Engineer: The target is a YtkA-like domain-containing protein from unclassified Gammaproteobacteria, and the stretch modelled may be just one domain of it. Target sequence: MKKNKFHASTLWTTALFLLLPLSIIAAESGIEATQGKSWKSAAGKFRVSYSSELEPIIINQIHHWILHLETIDGEPVPDAEIIVTGGMPAHNHGLPTSPRSTQYLGNGDYQIEGMRFHMAGYWEITVTINTGGVSDMVLIPLEL
The binder is an 82-residue helical minibinder, and it serves as the first baseline. Starting binder sequence: MTLMEQYQFIKDIVLEYLKNIKGELDKEEFEEYKKFKKQAKKLFKKIEKSKDEEEIKELIKQLYSLFLAFWQLITERKKAKQ

The predicted pose of the binder on its target:
Amino acid sequence: MKKNKFHASTLWTTALFLLLPLSIIAAESGIEATQGKSWKSAAGKFRVSYSSELEPIIINQIHHWILHLETIDGEPVPDAEIIVTGGMPAHNHGLPTSPRSTQYLGNGDYQIEGMRFHMAGYWEITVTINTGGVSDMVLIPLEL
Amino acid sequence: MTLMEQYQFIKDIVLEYLKNIKGELDKEEFEEYKKFKKQAKKLFKKIEKSKDEEEIKELIKQLYSLFLAFWQLITERKKAKQ
């Protein structure tokens, strides 16, 4: 935990630090799982991928994601409202913050500020997308 | 958003998801689809009949959790076959 003097919200579980393979380290642990992957939305309208500012993600460190949004046919989607929620199914806890898109970066890319995970373990991240009267949702599983 | 608007949002997503995947399920996945669909429809009825806001809130959480579990199950099975 190389972030700040945070101590409080990670007391239920110590992260099980599996020794991840370490060539271009962040790429094989968190980034390859996220960068090389995309997720199809529930209603089938969109496909989402993301990259995290932190590689690896550090518990309780606030950071941003860059989220890529395209139609299922690969066309970038501008002008979407994006809200990120999530939780840990085993603990029935949500994200400690309310991440949301703060800036469109072009080519379907959105800056999502306010990412923070207060506990290690299995998370299910949901990305809610609203654009042009269309609503959809993406589920992103994440092991921290 | 009001509770009923939150409910309608997730209900619409669930129904569209079920429509989209129905033709893409193997035999075991279809059994899980039937179980989920039945459980989700029971929750729809309970939410729509309730007049207690705290009960509605809890039932929406249950619906959301049930849906995410089913969706993750299908996604992982599809990935394992790829």
């Amino acid at each position: 935990m190389k972030k700040n003097k945070f101590h409080a919200s990670t007391l239920w579980t110590t992260a099980l630090f599996l020794l991840l393979p370490l060539s271009i380290i962040a790429a094989e642990s968190g980034i390859e799982a996220t960068q090389g992957k995309s997720w199809k939305s529930a209603a089938g309208k969109f496909r989402v991928s993301y990259s995290s500012e932190l590689e690896p993600i550090i518990i309780n460190q606030i950071h941003h994601w860059i989220l890529h949004l395209e139609t299922i046919d690969g066309e970038p989607v501008p002008d979407a409202e994006i809200i990120v929620t999530g939780g840990m199914p085993a603990h029935n806890h949500g994200l400690p913050t309310s991440p949301r898109s703060t800036q469109y970066l072009g080519n379907g890319d959105y800056q999502i500020e306010g990412m923070r995970f207060h506990m290690a373990g299995y998370w299910e991240i949901t990305v809610t997308i609203n654009t042009g009267g269309v609503s959809d949702m993406v589920l992103i599983p994440l092991e921290l | 958003m009001t509770l009923m608007e939150q409910y309608q949002f997730i209900k619409d997503i669930v129904l569209e998801y079920l429509k989209n995947i129905k033709g893409e399920l193997d035999k075991e996945e279809f059994e899980e689809y039937k179980k989920f669909k039945k459980q989700a429809k029971k929750l729809f009825k309970k939410i729509e009949k309730s007049k207690d806001e705290e009960e509605i809130k809890e039932l929406i959480k249950q619906l959301y959790s049930l849906f995410l579990a089913f969706w993750q199950l299908i996604t992982e099975r599809k990935k394992a076959k790829q």
Where on the target does it sit?

Analyst: On two neighbouring features: a loop from Trp39 to Lys45, and strands that include Tyr122 to Asn130 and Ser135 to Pro141. Much of this surface is small or greasy, with alanines, Met137, Val138 and Leu139, but it also offers polar groups such as Thr126, Asn130 and Ser135. No binding has been measured here; structures and effects alike are computed.

Engineer: Which binder residues make the contact?

Analyst: Helices 1 and 3. On helix 1, Phe9 lies against target Thr128 and Ser135, Ile13 against Asp136 and Met137, and Tyr17 against Ala42. Glu16 touches Ala43 and pairs with the charge of Lys45, while the Asn20 side chain hydrogen-bonds to the backbone of Ala43. On helix 3, Tyr64 and Phe67 meet Met137, Leu68 meets Leu139, Gln72 meets Pro141, and Trp71 spans Ser41, Ala42, Met137, Val138 and Leu139.

Engineer: The first candidate carries Tyr17Phe on helix 1 and Leu68Pro on helix 3. How does it fare?

Analyst: Predicted binding is much weaker, so the baseline stands. Tyr17 covers Ala42 and Leu68 covers Leu139, and the model finds no dependable placement for either replacement. Proline is a likely culprit, since it disrupts helices, but the two mutations are not separated.

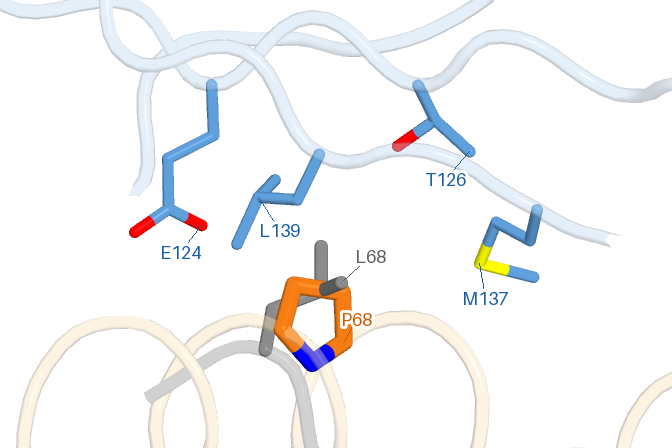
Close-up of Leu68Pro near target residues Glu124, Thr126, Met137 and Leu139, with the old side chain in gray, the new one in orange and the target in blue. Dashes in these pictures mark polar contacts in a single prediction; the text goes by what most predictions agree on, which may be fewer bonds.

Engineer: Next, Asn20Asp and Trp71Ile together on the same baseline?

Analyst: This pair is expected to reduce affinity by a large margin, and it is dropped. Asn20 loses its amide and gains a negative charge where it had bonded to the Ala43 backbone. Trp71 gives up a broad aromatic surface that touches five target residues. Either loss could plausibly matter, and the pair cannot say which dominates.

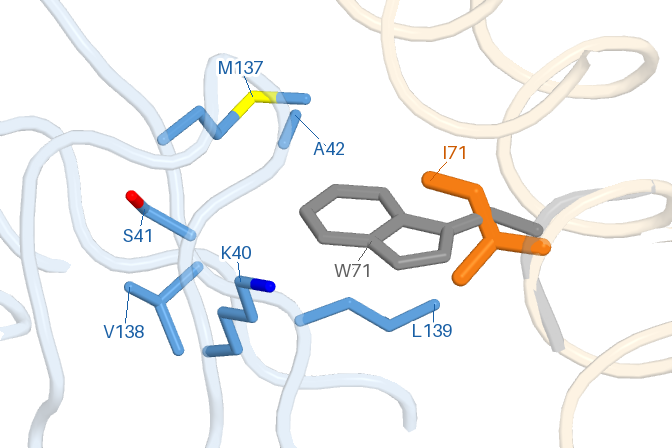
Close-up of Trp71Ile, the variant laid onto the earlier design's pose, with target residues Ser41, Ala42, Met137, Val138 and Leu139.

Engineer: What about Tyr64Phe with Leu68Ala, both on helix 3?

Analyst: It is a far poorer predicted binder, and the baseline is unchanged. Tyr64 rests on Met137 and Leu68 on Leu139; neither new side chain is placed with confidence. Alanine is probably too short to cover Leu139 as leucine does, though the share owed to Tyr64Phe stays unknown.

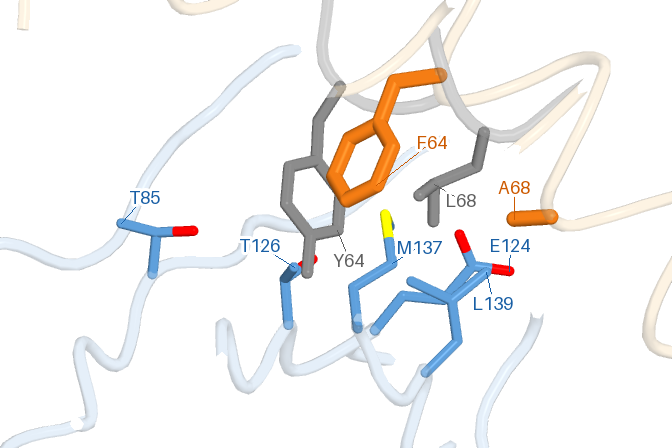
Close-up of Tyr64Phe and Leu68Ala near target residues Thr126, Met137 and Leu139.

Engineer: A single mutation now: Phe9Tyr, at the end of helix 1 that faces Thr128 and Ser135.

Analyst: Computed binding goes down sharply, so Phe9 stays for now. The change only adds a hydroxyl to the ring, yet the model no longer settles on a trustworthy pose. The contacts do not explain why so small a change costs so much.

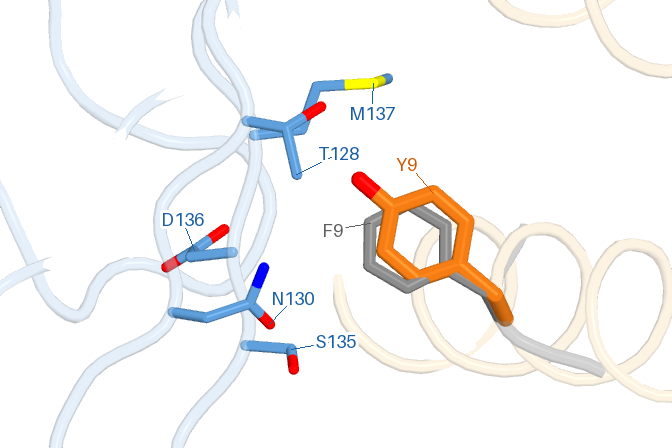
Close-up of Phe9Tyr, the variant laid onto the earlier design's pose, with target residues Thr128, Asn130, Ser135 and Met137.

Engineer: Then Glu16Gln and Gln72Glu, which take a charge off helix 1 and put one on helix 3?

Analyst: Predicted binding is much weaker, and neither mutation is kept. Glu16 loses the charge that pairs with Lys45, while Gln72 gains a charge beside Pro141, a nonpolar residue. Both changes look unfavourable on paper, but this candidate alone cannot apportion the damage.

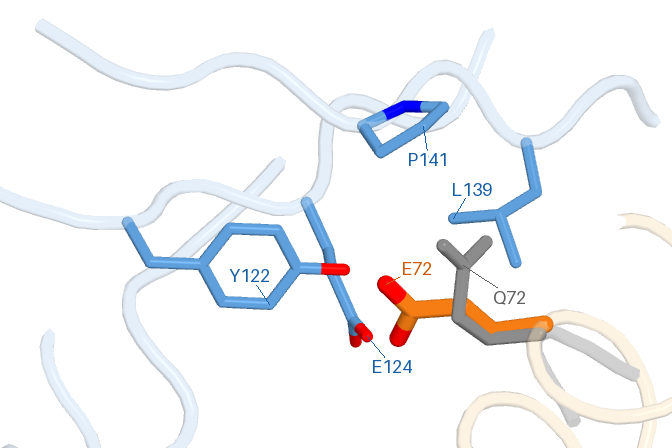
Close-up of Gln72Glu, the variant laid onto the earlier design's pose, with target residues Tyr122, Glu124, Leu139 and Pro141.

Engineer: Does Gln72Glu by itself separate them?

Analyst: Partly. Alone, it is still a poorer predicted binder than the baseline, but the drop is smaller than for the pair, which hints that Glu16Gln does harm of its own. At position 72, the likely problem is a negative charge where a neutral side chain had rested on Pro141.

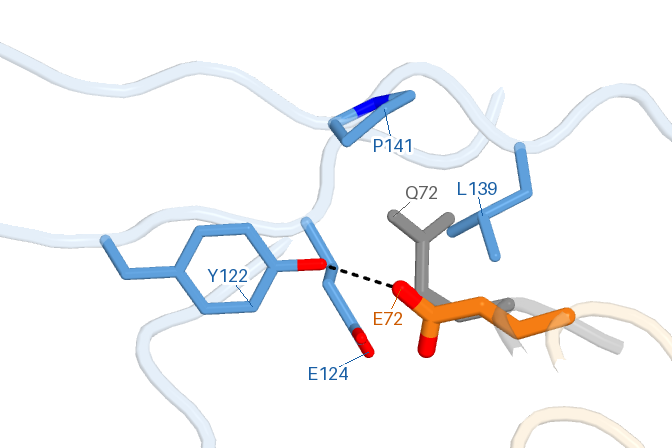
Close-up of Gln72Glu as a single mutation, near target residues Tyr122, Glu124, Leu139 and Pro141.

Engineer: Back to position 9, with Phe9Gln, plus Lys22Glu further along helix 1.

Analyst: This candidate is expected to enhance affinity, and both mutations enter the baseline. Phe9 had only packed against Thr128 and Ser135; Gln9 hydrogen-bonds to Asn130 and Ser135 and still packs on the latter. Residue 22 has no steady target contact before or after. Ile13 also reaches Ser135 now, and Phe67 reaches Ala42. A polar side chain plausibly suits this polar patch, though Lys22Glu has not been tested apart.

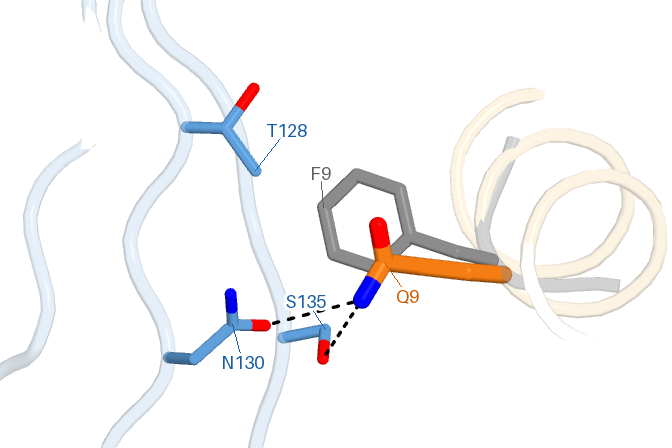
Close-up of Phe9Gln, the old binder laid onto the new pose, with target residues Thr128, Asn130 and Ser135.

Engineer: On that new baseline, Ile10Val and Asn20Phe?

Analyst: Computed binding goes down by a wide margin, so both are rejected. Ile10 only grazes Met137, whereas Asn20 holds the Ala43 backbone through its side chain. Phenylalanine cannot make that hydrogen bond, which probably accounts for some of the loss, but Ile10Val is not ruled out as a contributor.

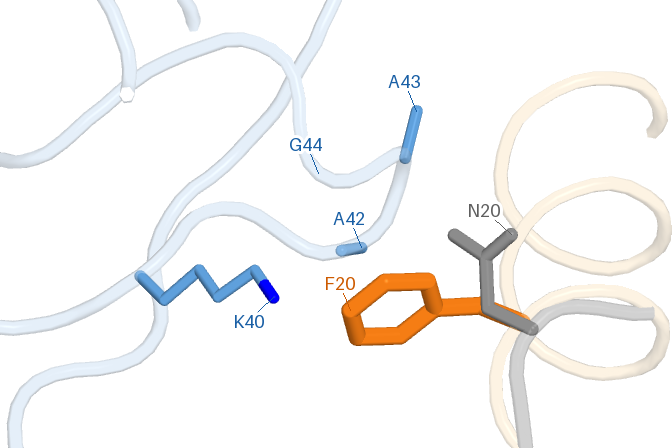
Close-up of Asn20Phe, the variant laid onto the earlier design's pose, with target residues Lys40, Ala42, Ala43 and Gly44.

Engineer: Gln9Asn keeps the amide but shortens the side chain. Is that enough?

Analyst: Predicted binding is weaker, and Gln9 remains. Asn9 keeps its hydrogen bond and packing with Ser135 but loses the bond to Asn130, and the whole pose shifts. The shorter side chain likely fails to serve both partners.

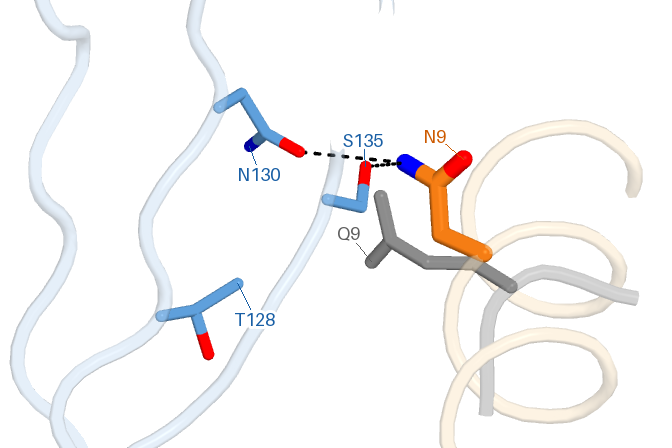
Close-up of Gln9Asn near target residues Thr128, Asn130 and Ser135.

Engineer: Now helix 3, with Leu68Lys and Thr75Arg together.

Analyst: It is a better predicted binder, and both mutations join the baseline. Lys68 still packs on Leu139, as leucine did. Thr75 had no steady contact, while Arg75 packs on Leu139 and its side chain hydrogen-bonds to that residue's backbone. Gln72 loses a hydrogen bond to Tyr122 in exchange. The new arginine contacts are a plausible source of the gain, but the pair is not split.

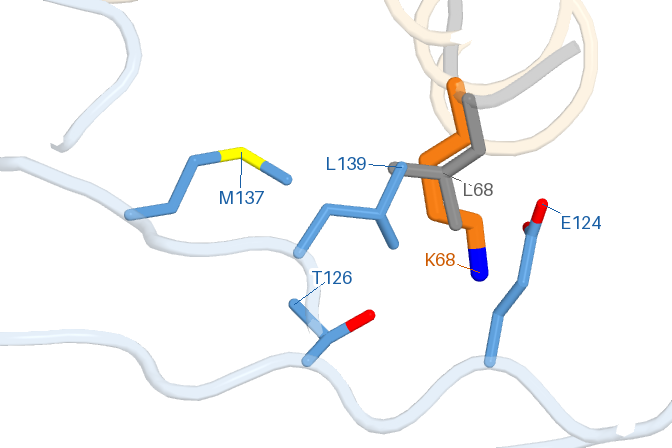
Close-up of Leu68Lys near target residues Glu124, Thr126, Met137 and Leu139.

Engineer: Ile13Val and Arg75Ile, then, each swapping in an aliphatic side chain?

Analyst: Together they are expected to reduce affinity greatly, so Ile13 and Arg75 stay. Ile13 touches Ser135, Asp136 and Met137; the smaller valine keeps only Ser135. Ile75 cannot replace arginine's hydrogen bond and just brushes Leu139. Both sites lose contact, and either could be driving the result.

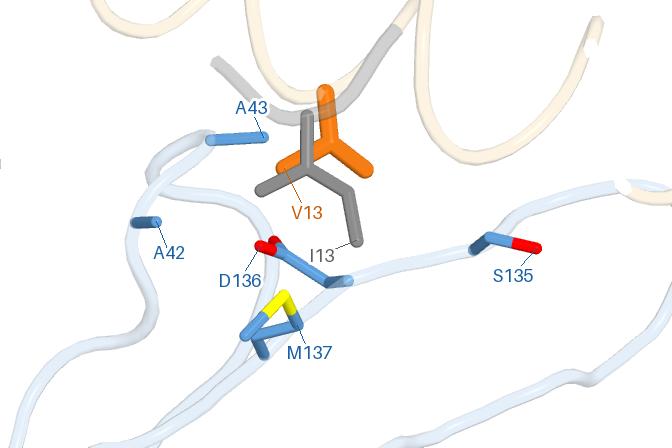
Close-up of Ile13Val near target residues Ala42, Ser135, Asp136 and Met137.

Engineer: Glu16Asp and Asn20Glu both alter the part of helix 1 beside the loop. What happens?

Analyst: Predicted binding is much weaker, and the baseline holds. In the current baseline Glu16 packs on Ala43 without a steady salt bridge; Asp16 does pair with Lys45. Glu20, however, loses the hydrogen bond to the Ala43 backbone and hardly meets that residue. Gln9 also lets go of Ser135, and Arg75 loses its bond to Leu139. The regained salt bridge evidently does not offset these losses in the prediction.

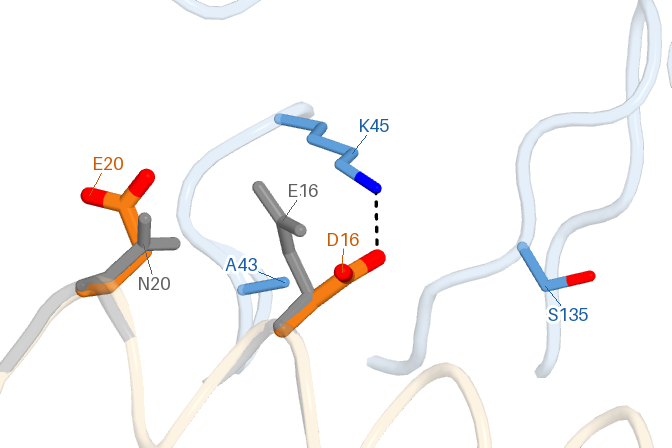
Close-up of Glu16Asp and Asn20Glu, the old binder laid onto the new pose, with target residues Ala43, Lys45 and Ser135.

Engineer: Gln72 seems to touch little by now. Can Gln72Gly replace it?

Analyst: Computed binding goes down, so glutamine stays. Its contacts with Tyr122, Glu124, Leu139 and Pro141 are light, but glycine has no side chain to make any of them. It also tends to loosen a helix, which may add to the cost.

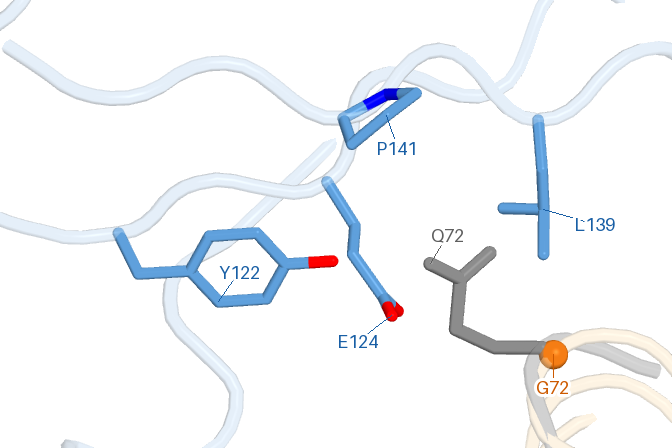
Close-up of Gln72Gly near target residues Tyr122, Glu124, Leu139 and Pro141.

Engineer: Suppose position 13 gets larger instead: Ile13Tyr, with Arg75Asn.

Analyst: That makes a far poorer predicted binder, and it is set aside. Neither new side chain has a reliable placement. Tyrosine is bulkier than the isoleucine beside Ser135, Asp136 and Met137, and asparagine is shorter than the arginine that reaches Leu139. Either mismatch could contribute.

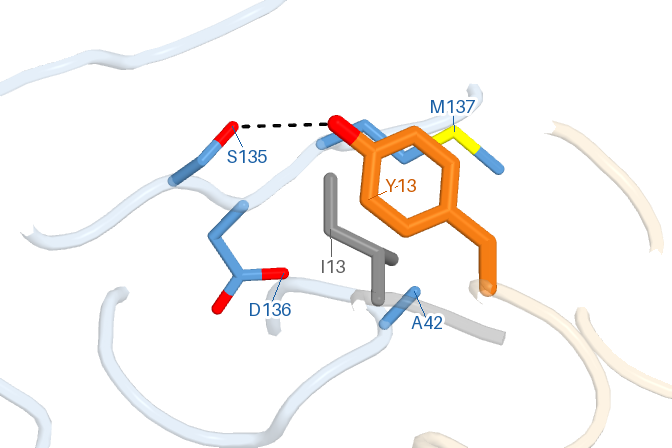
Close-up of Ile13Tyr near target residues Ala42, Ser135, Asp136 and Met137.

Engineer: And Ile13Tyr paired with Trp71Ile?

Analyst: Predicted binding again falls a long way, leaving the baseline as it was. The pair adds bulk on helix 1 and removes the wide aromatic surface on helix 3, and no confident arrangement emerges. Ile13Tyr has now failed with two different partners, which makes it suspect without isolating it.

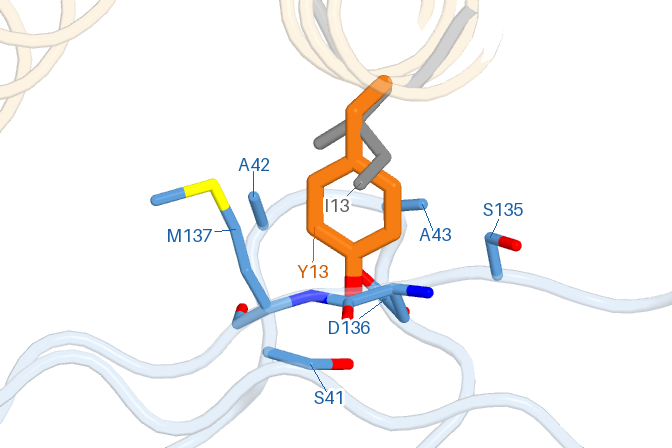
Close-up of Ile13Tyr, the variant laid onto the earlier design's pose, with target residues Ala42, Ala43, Ser135, Asp136 and Met137.

Engineer: Next, Ile10Val with Lys68His.

Analyst: The pair is expected to reduce affinity strongly, so neither is adopted. Oddly, the contacts look no poorer: Val10 packs on Met137, which Ile10 only grazed, and His68 touches Thr126 as well as Leu139. The contacts do not explain the drop.

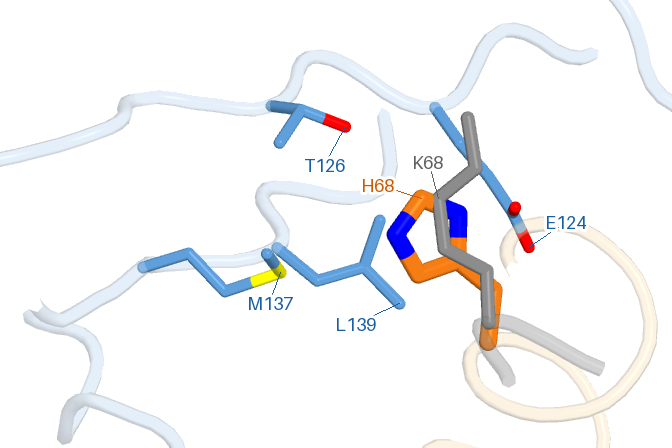
Close-up of Lys68His near target residues Glu124, Thr126, Met137 and Leu139.

Engineer: What if position 9 returns to its original residue, Gln9Phe, with everything else in the baseline kept?

Analyst: It is a poorer predicted binder, so Gln9 is retained. Phe9 packs on Thr128 and Ser135 once more, but the hydrogen bonds to Asn130 and Ser135 disappear. This single mutation supports the view that glutamine itself helps here, since Glu22 is present in both designs.

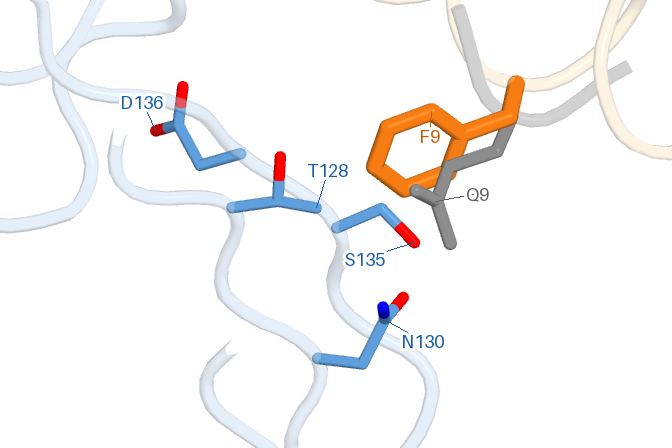
Close-up of Gln9Phe near target residues Thr128, Asn130, Ser135 and Asp136.

Engineer: And Tyr64Leu, alone, over Met137?

Analyst: Predicted binding is stronger, and Leu64 is carried forward. It touches Met137 less than Tyr64 did, so the gain does not come from that contact. Instead, nearby Lys68 now hydrogen-bonds to Thr126 and packs on it while still covering Leu139. A smaller side chain at 64 may give the lysine more freedom, though that is an inference.

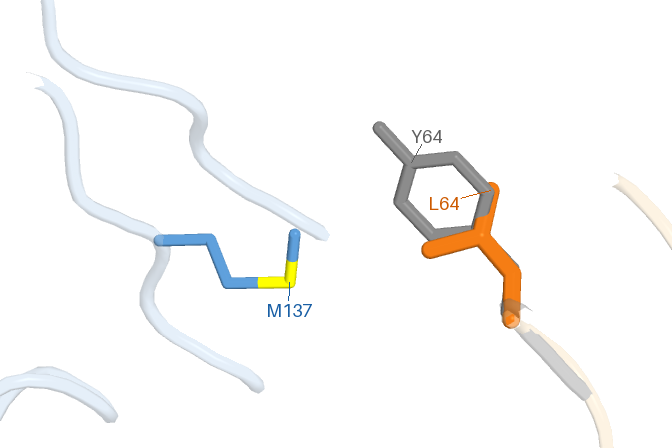
Close-up of Tyr64Leu, the old binder laid onto the new pose, with target residue Met137.

Engineer: Where does that leave the best design?

Analyst: This last candidate is the overall best. It carries Phe9Gln, Lys22Glu, Tyr64Leu, Leu68Lys and Thr75Arg, and it is a far better predicted binder than the start, with a confidently modelled interface. Best design sequence: MTLMEQYQQIKDIVLEYLKNIEGELDKEEFEEYKKFKKQAKKLFKKIEKSKDEEEIKELIKQLLSLFKAFWQLIRERKKAKQ

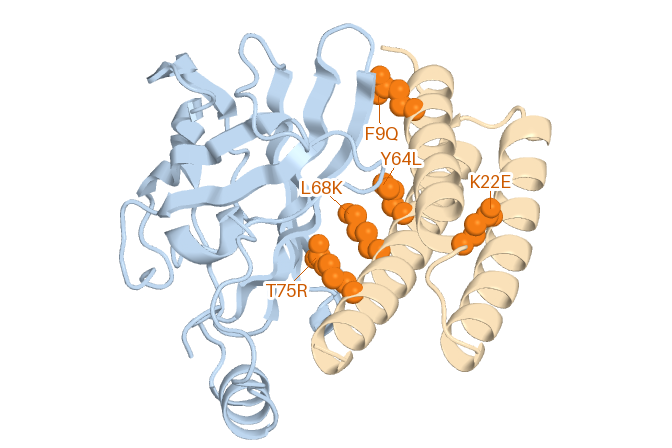
The whole final complex, with the target in pale blue, the binder in pale orange and the side chains that differ from the start shown as orange spheres.

Engineer: So what does this target want from a binder?

Analyst: The predictions favor a mixed surface, greasy at its centre and polar at chosen points. Trp71 supplies a broad aromatic face for the loop and the Met137 to Leu139 strand, and Phe67 adds to it on Ala42 and Met137, though Phe67 is never varied. Position 13 favors isoleucine: valine and tyrosine both fare badly, but only in pairs.

Engineer: And the polar points?

Analyst: Position 9 has the clearest case. It wants a neutral side chain long enough to reach both Asn130 and Ser135, and glutamine beats asparagine and phenylalanine in single swaps. Asn20 appears to matter for its bond to the Ala43 backbone; aspartate, glutamate and phenylalanine all accompany large losses, always beside another mutation. Lys68 and Arg75 suit the strand edge around Thr126 and Leu139, long side chains that pack and hydrogen-bond, although they arrive together. Position 64 favors leucine over tyrosine.

Engineer: What is best avoided?

Analyst: At position 72, a negative charge or a bare glycine, each of which weakens predicted binding alone. Proline at 68 is a poor bet within a helix, and trimming Trp71 looks risky, though both rest on paired mutations. The same doubt covers Glu16, where glutamine and aspartate appear only in losing pairs, and Tyr17, whose one replacement comes alongside that proline. Contact counting is also an unsafe guide: Lys68His comes with more contacts and a worse prediction, Tyr64Leu with a lighter touch on Met137 and a better one.